Scientist: One loop of this target carries an arginine that several binder side chains gather around. The target is the NADH:ubiquinone oxidoreductase intermediate-associated protein 30 domain-containing protein from Chlorobiaceae.

Its sequence is: MQERVICDFTNPQCLKWHSVDDEVMGGVSESRFQRGDDGAGVFEGVLSTRNSGGFASVRTFLKERDFRGFLGIRLLVKGDGRRYSFRIRNDDRYDGIVYRSDFQTVAGGWQEVDLPFNAFTASFRGRVIEDAEPLELASIVQIGVLISKEHSGAFRLEIKSIRAYGPEPDALKA

The starting 76-residue minibinder is: MEELIRRLERTAGENPYHKETVERMKALLRQNPLDVYRIIMFLDELMDEILPEGLGAENYEFFDQAADALVDFAEQ

Predicted starting complex, target first:
Amino acid sequence: MQERVICDFTNPQCLKWHSVDDEVMGGVSESRFQRGDDGAGVFEGVLSTRNSGGFASVRTFLKERDFRGFLGIRLLVKGDGRRYSFRIRNDDRYDGIVYRSDFQTVAGGWQEVDLPFNAFTASFRGRVIEDAEPLELASIVQIGVLISKEHSGAFRLEIKSIRAYGPEPDALKA
Amino acid sequence: MEELIRRLERTAGENPYHKETVERMKALLRQNPLDVYRIIMFLDELMDEILPEGLGAENYEFFDQAADALVDFAEQ
């Protein structure tokens, strides 16, 4: 099985991540993504869920964008029991289609999560696009992690690595 | 710019929450018109992540129409 490391947070040169700024809403829901002392990336913050619920997200642009030949995203995470969403965009548009796949975490344990590319669903402004073009593997421009639709309060997700995984080599040739 | 601001104000109507949001947008845009792109990105994620049922129909319609106004301005 071929794997490509997208981000290994034991490497101090891991991808630059930045949070979505909610100055427009005057909100104080904030998140940060920092490398922890044990080499994991730590996505944490506080959700403000007043009235409409809140969200927090962090994102990064990829230098290597061609993922043809891979089957999906593999995460090694330790969560807090909340549900998170992994996000992909095929371009640098600001209002384009986002491809999403949610994953459930358990508190206190490292877990490996596989998110197959063919299971990502497309949406535009919160509307599911059922007959959207498939996720374009030749040009994955941006990835992100997001939390929404949870109770207000602190959240914390530790991410040890983000990888792309490929087909099982040689196992199918027997 | 003035046409965008008028369109945003019409979109907000008399709803106090929407009017407050538009005033924040105006402040950002007056400081830096290129913030139109940051605002578009934020609105896109907001609507996508909270989903229409979480925002409520009135709020969703406001954000959707505001995003359209901002995108139309940015593409000029």

Colleague: That is target R125. Nearby, the target's strands present F55, R59, R87 and R89, and another loop offers hydrophobic V24 and M25. All the structures and binding outcomes here are computed, not measured.

Scientist: Call the best design so far the baseline. Is binding better after the binder substitutions Y37L, E45Q, G54N and Y60E, or not?

Colleague: Not better; predicted binding is about unchanged. Q45 loses the salt bridge to target R59 but keeps a hydrogen bond to S57 and adds one to the V20 backbone, perhaps compensating. E60 gives up target R125 and R127. The baseline stays.

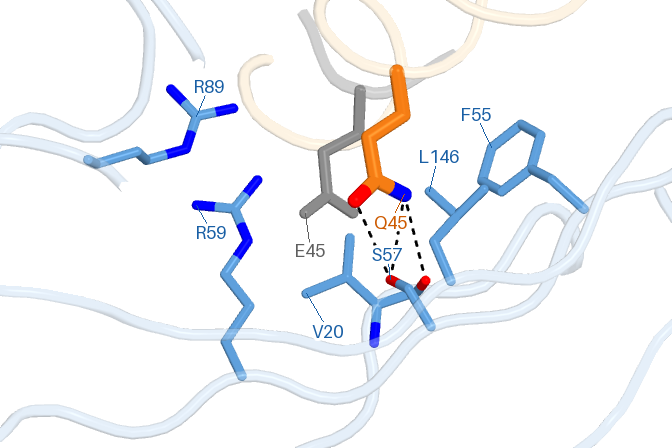
Binder E45Q, with the old side chain gray, the new one orange and target residues, including S57 and R59, blue. In every panel, a dashed line is a polar contact in that particular model; the discussion ignores those that don't recur across predictions.

Scientist: Tell me what A67D with D68F does to affinity.

Colleague: Lowers it, by prediction. F68 cannot keep the salt bridge to target R125, which may matter, but this mutant cannot be placed reliably, so its contacts are unknown.

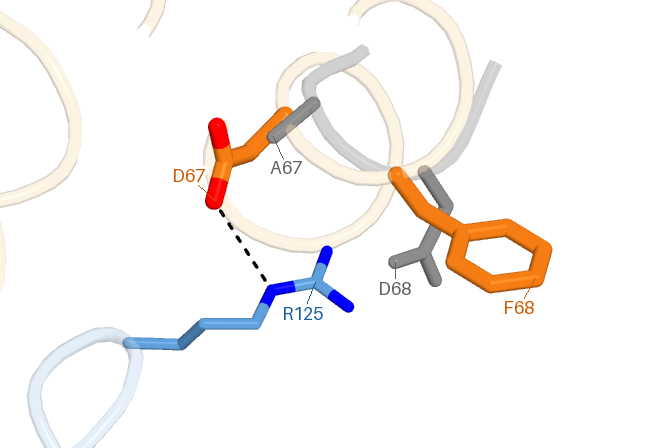
Binder A67D and D68F beside target R125.

Scientist: Which direction does affinity move with I50H and D64N?

Colleague: Upward, in the model, and both join the baseline. I50 only grazes the target, whereas H50 hydrogen-bonds to the target's S52 backbone and rests against G53. N64 trades a salt bridge with target R125 for a hydrogen bond. A polar ring plausibly suits exposed backbone, though either substitution could be responsible.

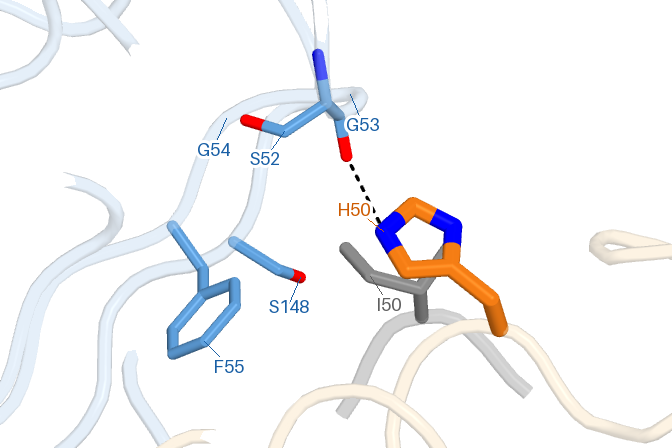
Binder I50H with target S52, G53 and G54.

Scientist: I'm deciding whether to order the Y37F, R38K, E45D, D48Y mutant. Does it bind better or worse than the baseline?

Colleague: Neither; it's predicted to be about the same, so the baseline stands. K38 loses the salt bridge to target E23, and Y48 those to target R87 and R100. Meanwhile D45 pairs with target R59 and R87, and F37 packs more widely, possibly offsetting the losses.

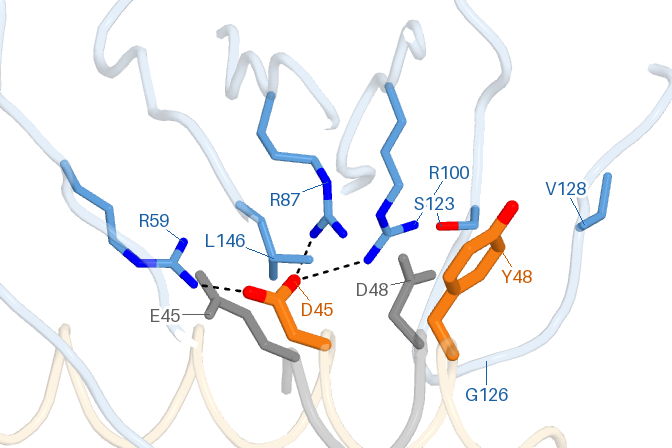
Binder D48Y and E45D with target R59, R87 and R100.

Scientist: Would you expect M41I to destabilise the complex?

Colleague: No, predicted stability stays about the same. Both hydrophobic side chains lie against target V20, R59 and Y94. The binder keeps M41.

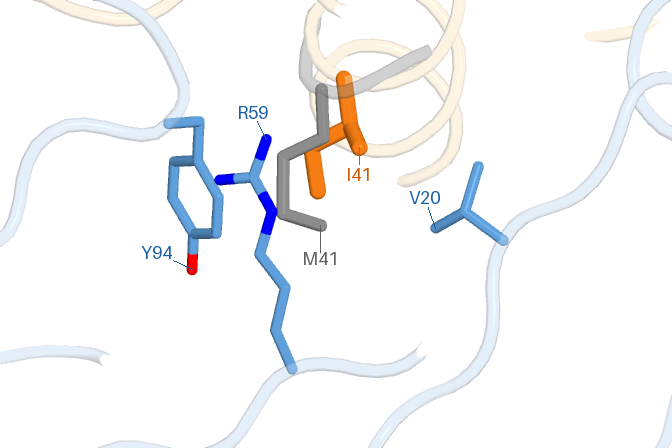
Binder M41I with target V20, R59 and Y94.

Scientist: Is binding better after F42I, L51D, Y60N and D68I?

Colleague: No, it's predicted to be worse. Binder F42 spans target D21, D22, V24, M25 and F55, while the smaller isoleucine reaches only V24 and F55. N60 and I68 lose their bonds to target R125, and D51 hardly meets target G126. Any of these losses could contribute.

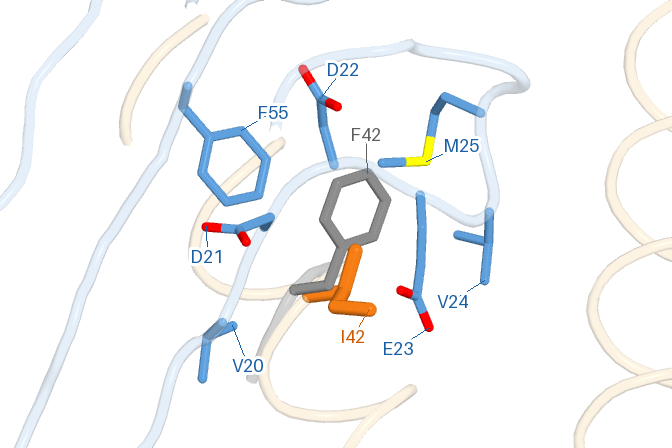
Binder F42I with target D21, D22, V24, M25 and F55.

Scientist: Tell me what E49A does to affinity.

Colleague: It raises predicted affinity greatly, and enters the baseline. Binder E49 forms salt bridges with target R87 and R100; alanine gives those up and sits against target F55 and L146. My inference is that fitting a long, charged side chain beside that hydrophobic patch costs more than the bridges repay.

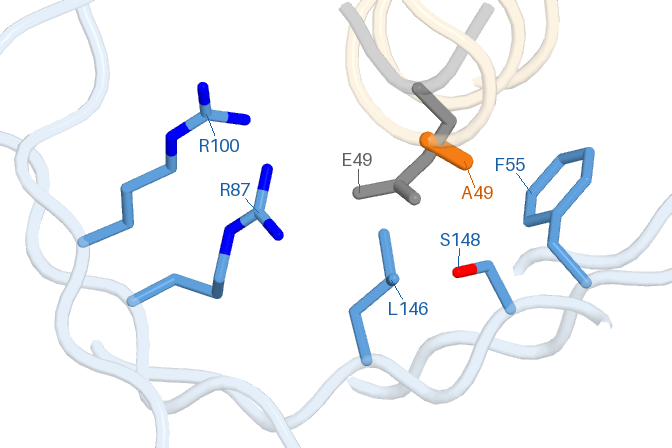
Binder E49A with target F55, R87, R100 and L146.

Scientist: Which way does affinity move with Y17F?

Colleague: Nowhere; the prediction stays put. Tyrosine brushes target N51 and S52, while phenylalanine, lacking the hydroxyl, settles against target M25 and N51 to no evident benefit. Binder Y17 stays.

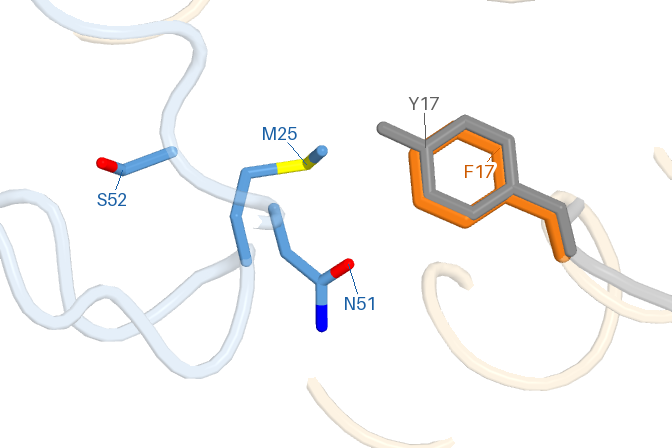
Binder Y17F with target M25, N51 and S52.

Scientist: Suppose I order the R24K, Y60R mutant. Better or worse than the baseline?

Colleague: Worse; modelled binding drops. The shorter K24 loses most of arginine's packing along target V24, M25 and G26. R60 replaces tyrosine's hydrogen bonds with a positive charge near target R127. Repulsion is plausible, since the earlier mutant containing Y60E loses those bonds without a net penalty, but neither substitution is isolated.

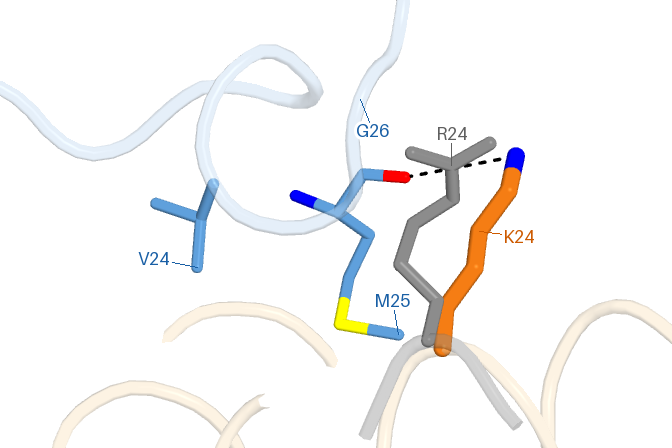
Binder R24K with target V24, M25 and G26.

Scientist: Would you expect E45S, M47I, D48E and H50Y to destabilise the complex?

Colleague: Yes, it's predicted to be strongly destabilised. S45 hydrogen-bonds to target R59 but loses the salt bridges to R59 and R89. E48 keeps its charge yet loses its bonds to target R87, R100 and S123. Y50 gains loop contacts, apparently not enough to compensate, though the blame cannot be divided.

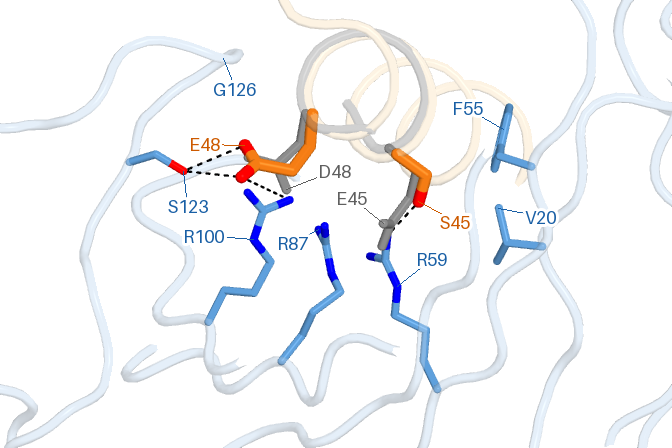
Binder D48E and E45S with target R59, R87, R100 and S123.

Scientist: Is binding better after E45Y and A67E, or not?

Colleague: Not better. It's computed to be worse. Y45 hydrogen-bonds to target R87 but cannot form salt bridges with R59 and R89. E67 gains one with target R125 while approaching the like-charged target D95. Lost attraction and new repulsion may both count.

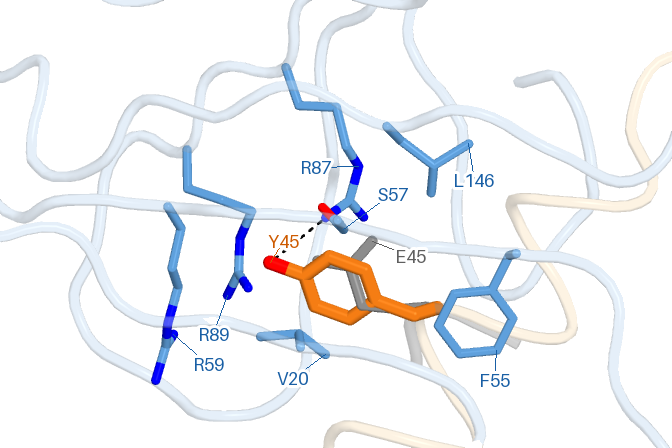
Binder E45Y with target F55, R59, R87 and R89.

Scientist: Tell me what M41F with V71Y does to affinity.

Colleague: Lowers it, in the prediction. F41 keeps target R59 and Y94 and adds V20. Y71 engages target R93 and D95, which valine scarcely reaches. These added contacts don't explain the drop.

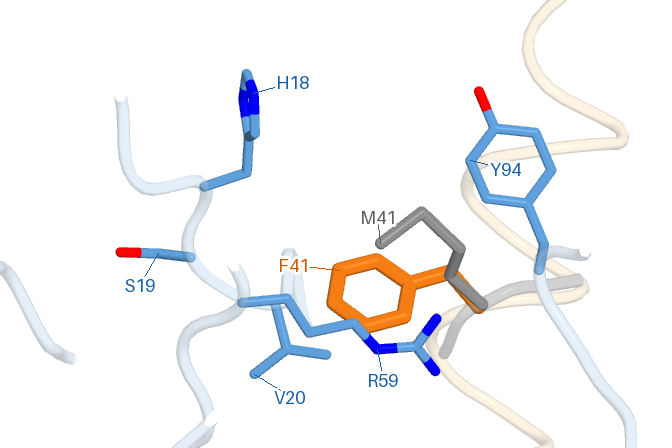
Binder M41F with target V20, R59 and Y94.

Scientist: Which direction does affinity move with M25I, N32D, D48N and L51G?

Colleague: Upward, as modelled, and all four join the baseline. Binder I25 reaches target V24, where methionine has no lasting contact. N48 exchanges salt bridges with target R87 and R100 for hydrogen bonds to the R125 and G126 backbone, a job an amide suits. G51 largely leaves target G126, and D32 stays off the interface. No single substitution can take the credit.

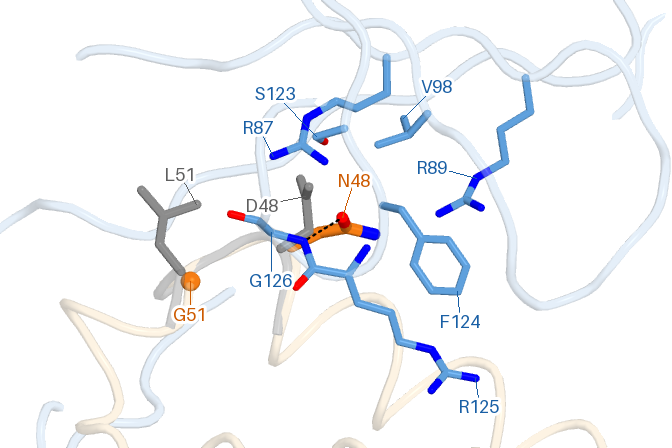
Binder D48N and L51G with target R87, R125 and G126.

Scientist: What if I order Y17F on this baseline? Better or worse?

Colleague: Neither; expected binding is about the same. Both rings lean on target M25, so the hydroxyl again seems dispensable. The baseline keeps tyrosine.

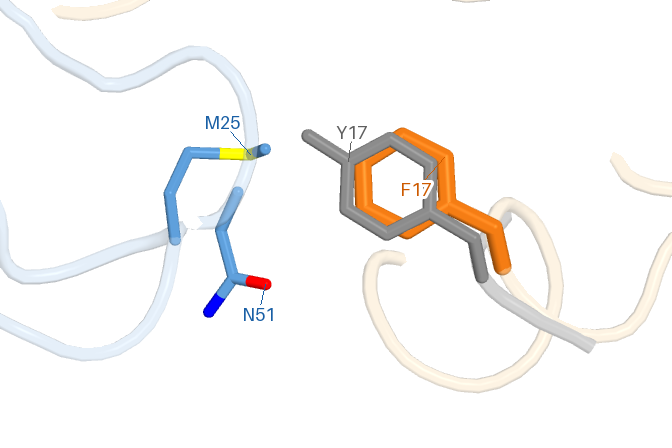
Binder Y17F with target M25 and N51.

Scientist: Would you expect L28R and L46S to destabilise the complex?

Colleague: No, modelled stability holds about level. R28 loses leucine's contact with target E23 but still touches V24, presumably through its hydrocarbon stem. S46, like leucine, meets target F55. Neither is carried forward.

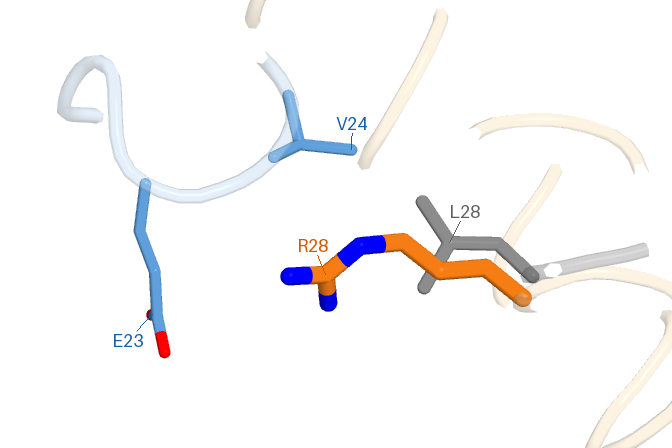
Binder L28R with target E23 and V24.

Scientist: Is binding better after the reversal I25M?

Colleague: Not better; it's predicted to be about unchanged, and I25 stays. Methionine loses the contact with target V24 at no clear cost, suggesting that the earlier gain comes from among N32D, D48N and L51G.

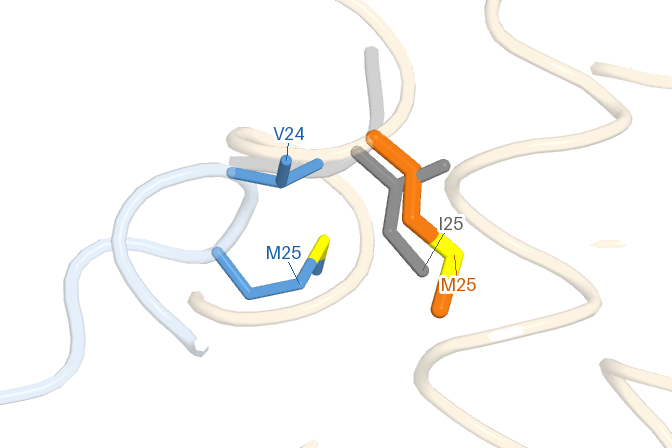
Binder I25M with target V24 and M25.

Scientist: Tell me what E45W does to affinity.

Colleague: It sharply lowers predicted affinity. Binder E45 pairs with target R59 and R89 and hydrogen-bonds to S57. Tryptophan has no charge and is probably too bulky there, but the mutant has no trustworthy pose to confirm that.

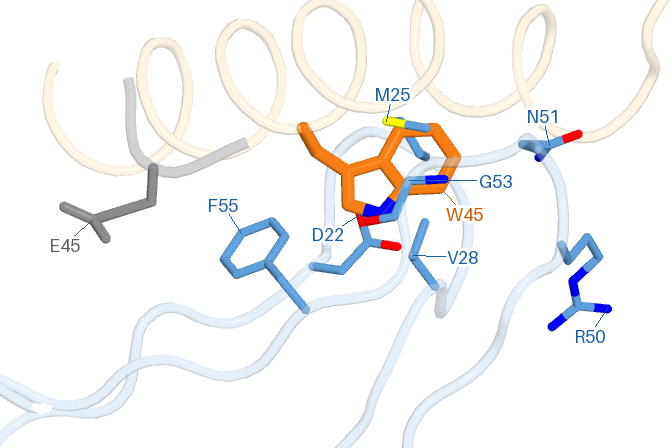
Binder E45W laid onto the earlier design's pose, with target D22, M25, N51 and F55.

Scientist: Which design comes out best overall?

Colleague: The one carrying M25I, N32D, D48N, E49A, I50H, L51G and D64N. It is predicted to bind far better than the start, with a confidently modelled interface.

Its sequence is: MEELIRRLERTAGENPYHKETVERIKALLRQDPLDVYRIIMFLDELMNAHGPEGLGAENYEFFNQAADALVDFAEQ

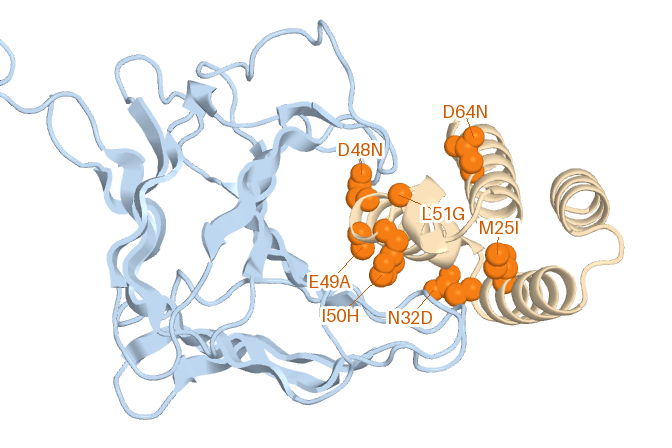
The final complex, with the target pale blue, the binder pale orange and side chains that differ from the start as orange spheres.

Scientist: So what does this target want from a binder?

Colleague: Most clearly, the predictions favor small, nonpolar alanine over glutamate at binder position 49, against target F55 and L146. At binder 45 they favor a medium-sized acid or amide facing target S57 and the arginines. Glutamate serves, mutants containing glutamine or aspartate hold level, and those with serine, tyrosine or tryptophan fall.

The evidence from combined substitutions is less direct. It favors hydrogen-bonding side chains along the target's loops: binder H50 by target G53 and G54, and binder N48 and N64 by target R125. It also supports keeping the binder's aromatic F42 across target V24, M25 and F55, and its acidic D68 beside target R125. Binder positions 17, 25, 28 and 46 tolerate the alternatives tried.

The predictions caution against a positive charge beside target R127, acids at binder 67, and paired aromatics at binder 41 and 71, though none is tested alone. Extra contacts or salt bridges do not by themselves mean better predicted binding.